A phenylalanine in a loop, just ahead of a strand, is the landmark of this site on the target, an EthD domain-containing protein from Actinomycetes.

Target sequence: MNALSDRALVFALADATELVDPELCSELRQAGATTLQVNVCDVAVRAGFRLATLEPPVDAVVTMTGEVDVERAREVLAARSRVHGAWWTEVEVPLEPAETPQGQRLEALAQVALLRRPGAMDEEQWLHVWKAEHTPVALETQASTGYVQHRVLEPALPGSPEIAAVVEEHFPVEAVSDPHAFYGSGGDQDELDRRMTTMVASVQRFGADKDLDVVPTSRYRWVFPSPDELTSRP

Starting minibinder, 71 residues: MRITVYAKSALHLVAAAPSASPARREEWKRRLALYADVGPVSVEADFGDPDDTVERIVERVIEALAEKARQ

The predicted pose of the binder on its target:
Amino acid sequence: MNALSDRALVFALADATELVDPELCSELRQAGATTLQVNVCDVAVRAGFRLATLEPPVDAVVTMTGEVDVERAREVLAARSRVHGAWWTEVEVPLEPAETPQGQRLEALAQVALLRRPGAMDEEQWLHVWKAEHTPVALETQASTGYVQHRVLEPALPGSPEIAAVVEEHFPVEAVSDPHAFYGSGGDQDELDRRMTTMVASVQRFGADKDLDVVPTSRYRWVFPSPDELTSRP
Amino acid sequence: MRITVYAKSALHLVAAAPSASPARREEWKRRLALYADVGPVSVEADFGDPDDTVERIVERVIEALAEKARQ
């Protein structure tokens, strides 16, 4: 397992407020984060399609890298949200997200899904279908402009729901309400039907058609100086 | 599983209704347009249940929007 360069800490939150905030950034940096990403269901995207199995519904996802003090990060986030859970994840990026200036909203719909592995599928089979078979289908049938895959390695907090993956895909902002923008079908209804049918069949093969949460979000990201640089001052 | 949509994002559900004729899809779009200023509604759905078709989910969404509009 490659825990150094690919591992992330992911929190799923509900009833979240004020997550795009310099004080939050400072507190999480002090907790050990070297990168911070906030995905929040805000006014720009909240008209989008949402699926919920967790109650209250997830409305934000916060992702960090670095030697993070998980209990400190939980306390910081719990002041602004209800924390559903946290997971350590292994990250792969089939389609690199667009670069944005730190703390600025990515000009896209950033759709986040929390997936569970069906009890009938073993992990090796599930990973193969998801990564080797579904991923190319998703890229070919959707108008994705970014695609990030988090494979859950273990829960980071006791009581976290049993989640197997956290998936983030980016689309033109029009995809919030326009299926043609989501699937890239150019207003051609027959092409939309073909792409939708193909995509539905693909997610069914590894159980991603049920028992999932889907949240439309705006994405913000920061990269911090390392803690060693901070501790060089008295 | 709970689905939450606005009238305009329910277009994703209309697009996913494989057995619906073009005329039926246009009728659903027309009905959804009546509720463009109504806030979100939530319905329960089970995509794995063959009796809980996308068509029936669309009808539930439209009925929920109509009810909310009367409030």

The binder's first strand pairs with the backbone of target Arg50 and Ala52, while binder Ile3, Val5 and Leu13 gather around that phenylalanine, Phe49. Its first helix lies against target Pro179, Phe182 and Met196. All structures and outcomes here are computed predictions, untested by experiment.

## Candidate 1

Problem: What does L11I do in the binder's first helix?

Solution: Predicted affinity is lower. Either side chain touches target Pro179, while the contact with target Met196 passes from binder Ala16 to Ala15. Isoleucine branches near the backbone and may suit the helix less well.

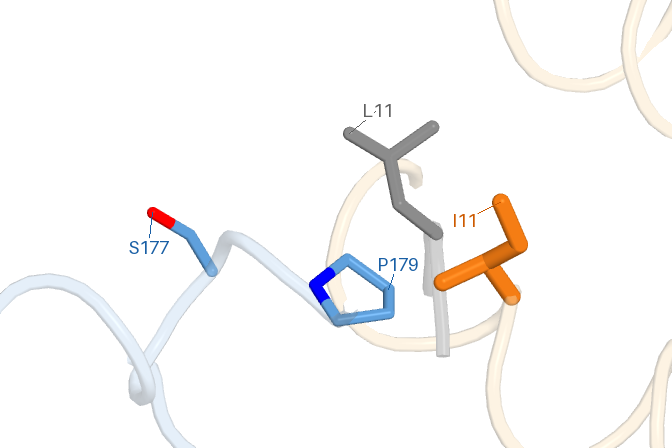
L11I beside target Ser177 and Pro179, with the old side chain gray, the new one orange and target residues blue. The close-ups each come from a single predicted structure, whose polar contacts are dashed; only those that persist from model to model count as bonds in the text.

## Candidate 2

Problem: How does V5Y fare in the first strand?

Solution: The modelled interaction gets much weaker. Binder Val5 rests against target Phe49, but with tyrosine the binder cannot be placed reliably. The ring may be too large for that space.

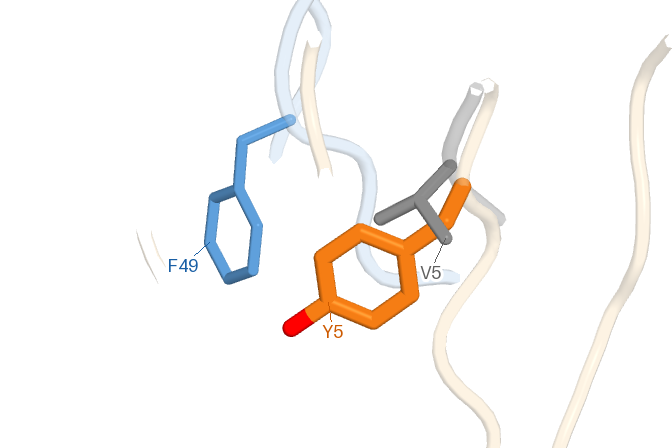
V5Y beside target Phe49.

## Candidate 3

Problem: What follows from pairing R2L in the strand with H12W in the helix?

Solution: The pair is predicted to be very harmful. In the working design, Arg2 forms a salt bridge with target Glu55, and His12 hydrogen-bonds to the backbone of target Ala175. The candidate has no dependable binding arrangement, and neither substitution can be blamed alone.

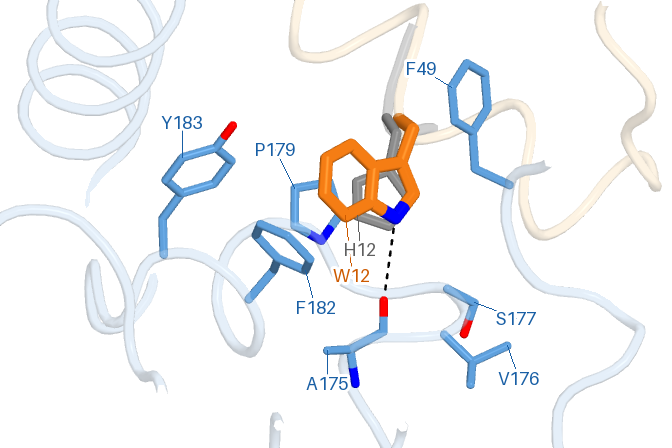
H12W among target Phe49, Ala175, Pro179 and Phe182.

## Candidate 4

Problem: What happens with S9R in the first helix?

Solution: Predicted affinity is far lower. Binder Ser9 sits against target Gly48 and hydrogen-bonds to the backbone of target Ala47. With arginine the binder's placement becomes uncertain, probably because so close an approach leaves little room for a long side chain.

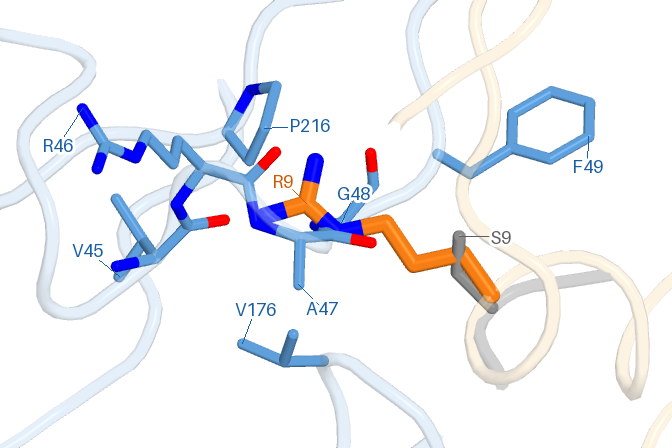
S9R overlaid on the earlier design's position, near target Ala47, Gly48 and Phe49.

## Candidate 5

Problem: How does R2L fare alongside L11Q?

Solution: Predicted affinity is higher, and both substitutions enter the working design. Binder Leu2 keeps the backbone hydrogen bond to target Ala52 but gives up the salt bridge, while Gln11 touches target Pro179 as leucine did. These contacts do not explain the gain.

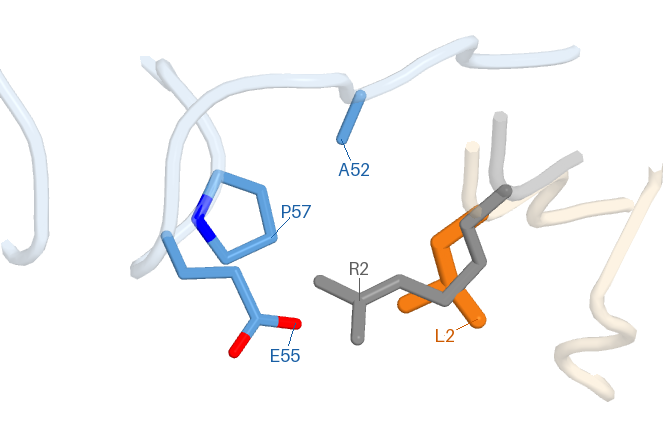
R2L near target Ala52, Glu55 and Pro57.

## Candidate 6

Problem: What do I3V and T4Y do together in the strand?

Solution: They are expected to hurt. Binder Val3 touches target Phe49 as well as Leu51. Binder Tyr4 keeps threonine's backbone bond to target Arg50 and also reaches Ala52 and Pro57. The loss has no evident cause here, and shows that added contacts need not mean a better fit.

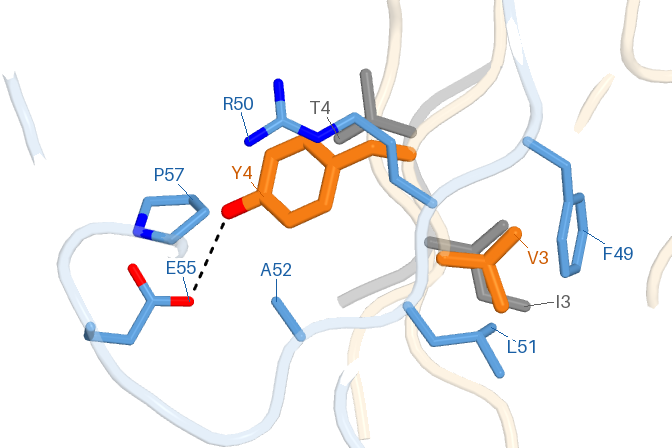
I3V and T4Y along target Phe49, Arg50, Leu51, Ala52 and Pro57.

## Candidate 7

Problem: What about I3L alone?

Solution: It is predicted to be harmless, but brings no gain, so Ile3 stays. Leucine keeps target Leu51 and adds Phe49, while binder Met1 moves from target Leu51 to Lys210 and Leu212. Either hydrophobic shape seems to fit.

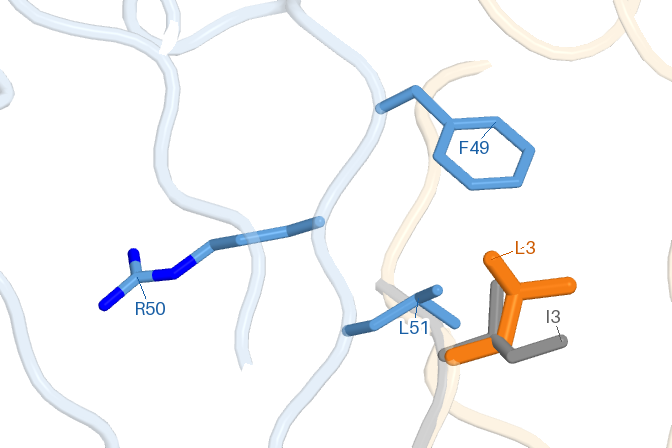
I3L beside target Phe49, Arg50 and Leu51.

## Candidate 8

Problem: How do K8A and H12W affect the helix's interface?

Solution: The modelled interaction weakens sharply. Binder Ala8 only grazes target Ser177, where lysine rested. Binder Trp12 touches target Phe49 and Pro179 but loses histidine's Ala175 bond and Phe182 contact. Both tryptophan candidates fare badly, suggesting excess bulk, though neither isolates it.

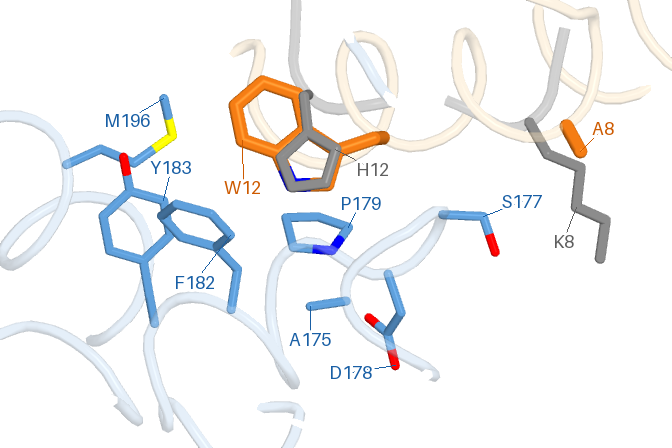
K8A and H12W near target Ala175, Ser177, Pro179 and Phe182.

## Candidate 9

Problem: What comes of L2F in the strand with S9L and A16G in the helix?

Solution: The trio is expected to hurt greatly, and no reliable complex emerges. Leucine lacks the hydroxyl of binder Ser9 and may crowd the target loop. Glycine, replacing an alanine that brushes target Met196, may loosen the helix. Neither effect can be separated from that of L2F.

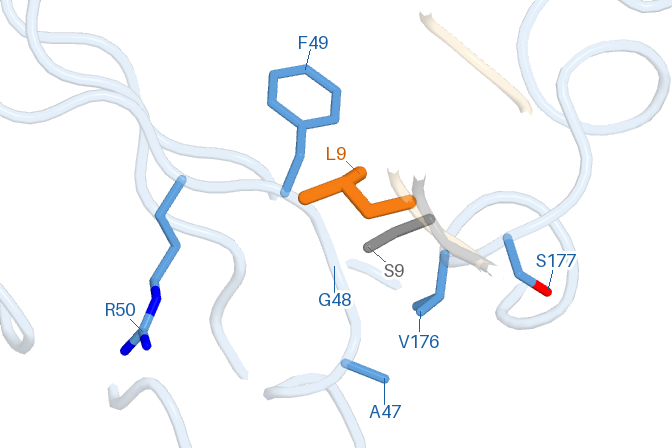
S9L overlaid on the earlier design's position, near target Ala47, Gly48 and Phe49.

## Candidate 10

Problem: What does R25K do in the second helix?

Solution: Predicted affinity is about the same, and Arg25 stays. Both side chains form a salt bridge with target Asp193, so either positive group appears to serve.

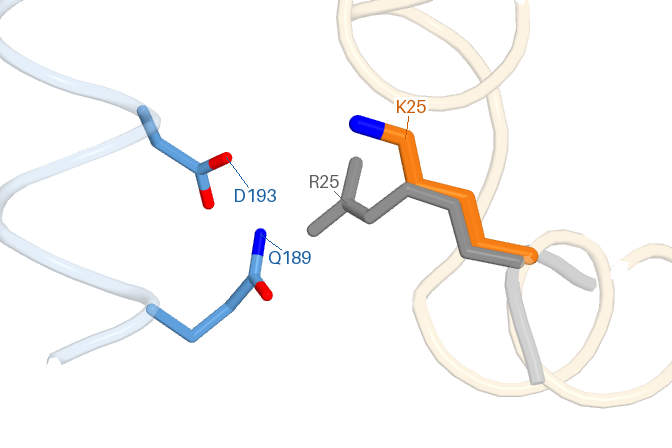
R25K near target Gln189 and Asp193.

## Candidate 11

Problem: How does H12F fare?

Solution: The modelled interaction is essentially unchanged, so His12 remains. Phenylalanine loses the hydrogen bond to target Ala175, keeps Pro179 and Phe182, and adds Ser177, Asp178 and Tyr183. Broader packing plausibly offsets the missing bond.

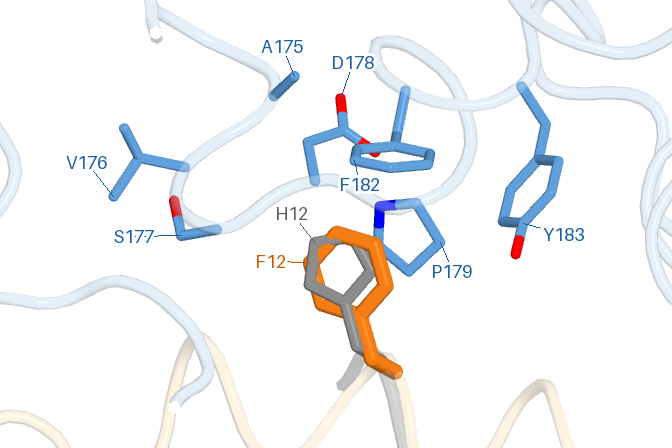
H12F among target Ala175, Pro179, Phe182 and Tyr183.

## Candidate 12

Problem: What happens when L2I accompanies F47Y in a binder loop?

Solution: Predicted affinity drops. Binder Ile2 preserves the backbone bond to target Ala52, whereas Tyr47 trades phenylalanine's contact with target Leu51 for Lys210. Losing that hydrophobic contact may be the cost, although L2I could contribute.

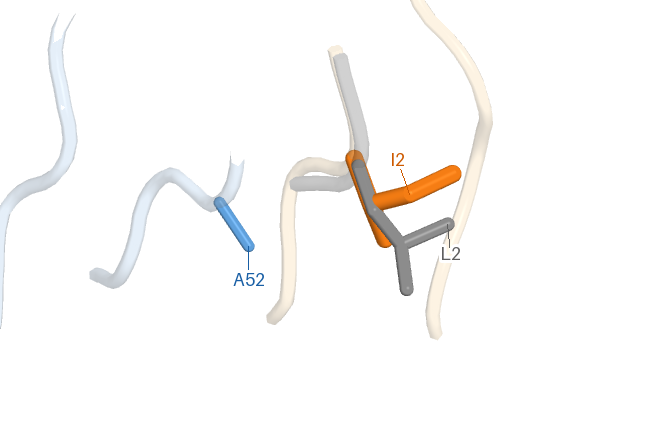
L2I beside target Ala52.

## Candidate 13

Problem: What do L2R, H12Y and the loop substitution A36E do together?

Solution: The modelled interaction gets stronger, and all three join the working design. Binder Arg2 regains its salt bridge to target Glu55 and touches Pro57. Binder Tyr12 retains histidine's contacts, including the bond to target Ala175, and adds Phe49 and Asp178. Binder Glu36 makes no lasting contact, and Thr4 stops packing against target Arg50. A ring that both packs and hydrogen-bonds is a plausible benefit, but the credit belongs to the set.

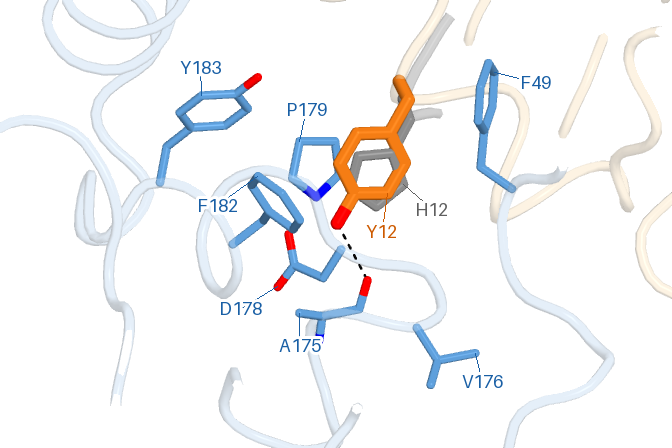
H12Y among target Phe49, Ala175, Asp178, Pro179 and Phe182.

## Candidate 14

Problem: What is the effect of Y12P with F47P?

Solution: Predicted affinity falls steeply. Of tyrosine's target partners, binder Pro12 keeps only Phe49, and Pro47 leaves target Leu51 for Lys210. Binder Glu44 also approaches the like-charged target Glu55. Proline lacks a backbone NH, so it may disturb the helix too.

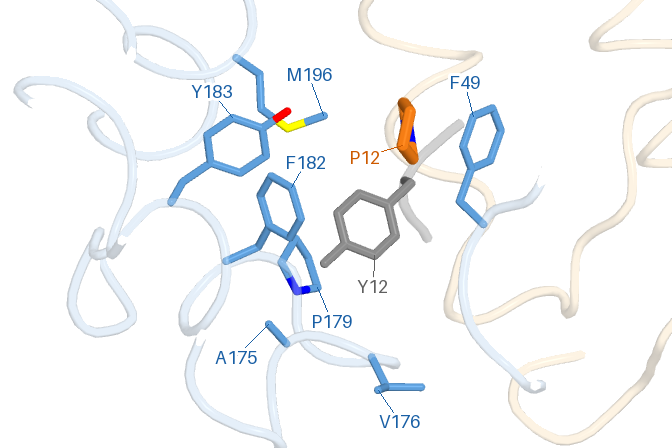
Y12P near target Phe49, Ala175, Pro179 and Phe182.

## Candidate 15

Problem: How does P18L fare in the loop after the first helix?

Solution: It is predicted to be helpful and is carried forward. Proline has no consistent contact, whereas leucine lies against target Asp193, Met196 and Thr197. This lone substitution probably works by extending the interface along a target helix.

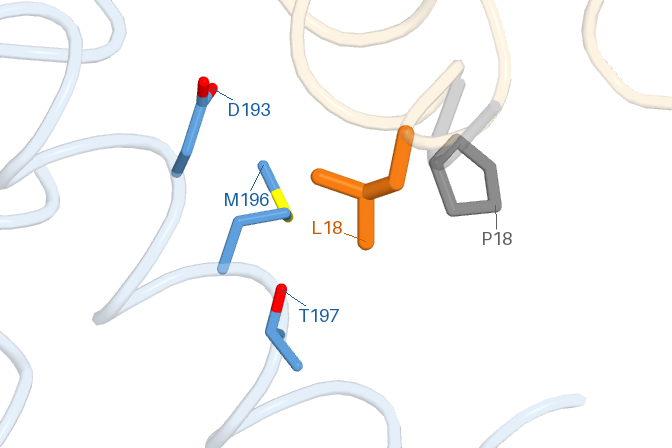
P18L beside target Asp193, Met196 and Thr197.

## Candidate 16

Problem: What results from T4V in the strand with K8R and S9W in the helix?

Solution: The modelled interaction becomes far weaker. Binder Val4 keeps the backbone bond to target Arg50, but Arg8 moves from target Ser177 to Pro179. Binder Trp9 abandons target Ala47 and Gly48 for Val176, Pro179 and Phe182. The binder shifts, and its Tyr12 loses the bond to target Ala175. Bulk at position 9 is a likely cause, consistent with S9R.

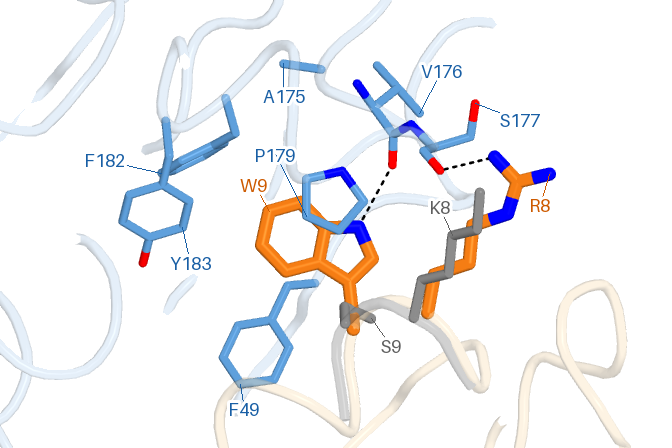
S9W and K8R near target Phe49, Val176, Pro179 and Phe182, with the old binder overlaid on the new position.

## Candidate 17

Problem: What does A16Q do in combination with F47Y?

Solution: The pair is expected to hurt. Binder Gln16 still touches target Met196, but Tyr47 leaves target Leu51 and only skims Phe49, Asp209 and Lys210. Binder Ser9 also loses target Phe49. Both F47Y candidates forfeit Leu51 and fare worse, which implicates that substitution without isolating it.

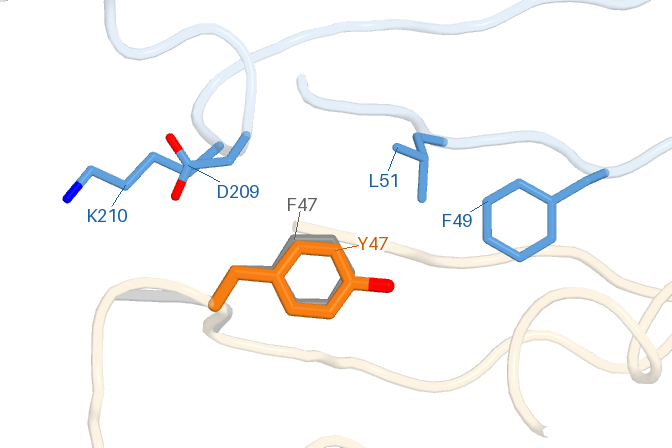
F47Y near target Phe49, Leu51, Asp209 and Lys210.

## What the predictions favor

The best design is candidate 15, which carries L11Q, H12Y, P18L and A36E. Its predicted affinity is far higher than the start's, and its interface is modelled with confidence.

Final sequence: MRITVYAKSAQYLVAAALSASPARREEWKRRLALYEDVGPVSVEADFGDPDDTVERIVERVIEALAEKARQ

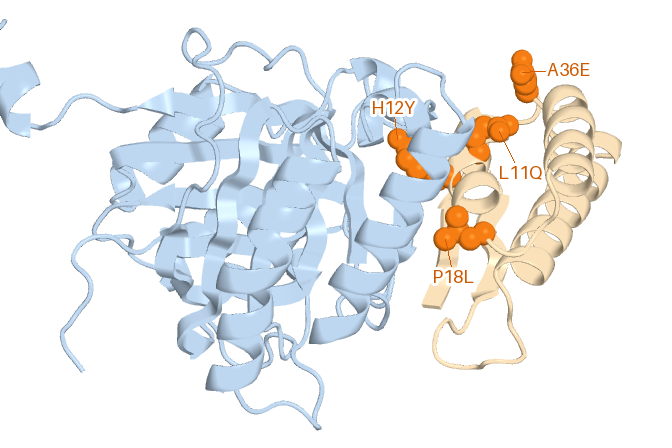
The final complex, with the target pale blue, the binder pale orange and side chains that differ from the start as orange spheres.

The predictions favor a binder strand that pairs through positions 2 and 4 with the backbone of target Ala52 and Arg50. Around target Phe49 and Leu51, they favor hydrophobic binder side chains: isoleucine or leucine at 3, valine at 5 and probably phenylalanine at 47.

In the first helix, binder position 9 appears to need a small hydrogen-bonding residue such as serine. Position 12 suits a moderately sized ring, with tyrosine in the best design packing against target Pro179 and Phe182 while bonding to Ala175. Beyond that helix, the predictions favor leucine at binder position 18 against target Met196, and accept arginine or lysine at 25 opposite target Asp193.

They disfavor tyrosine at binder position 5, bulky residues at 9 and isoleucine at 11. Tryptophan or proline at 12, and tyrosine or proline at 47, also look unfavorable, though that evidence comes only from combined substitutions.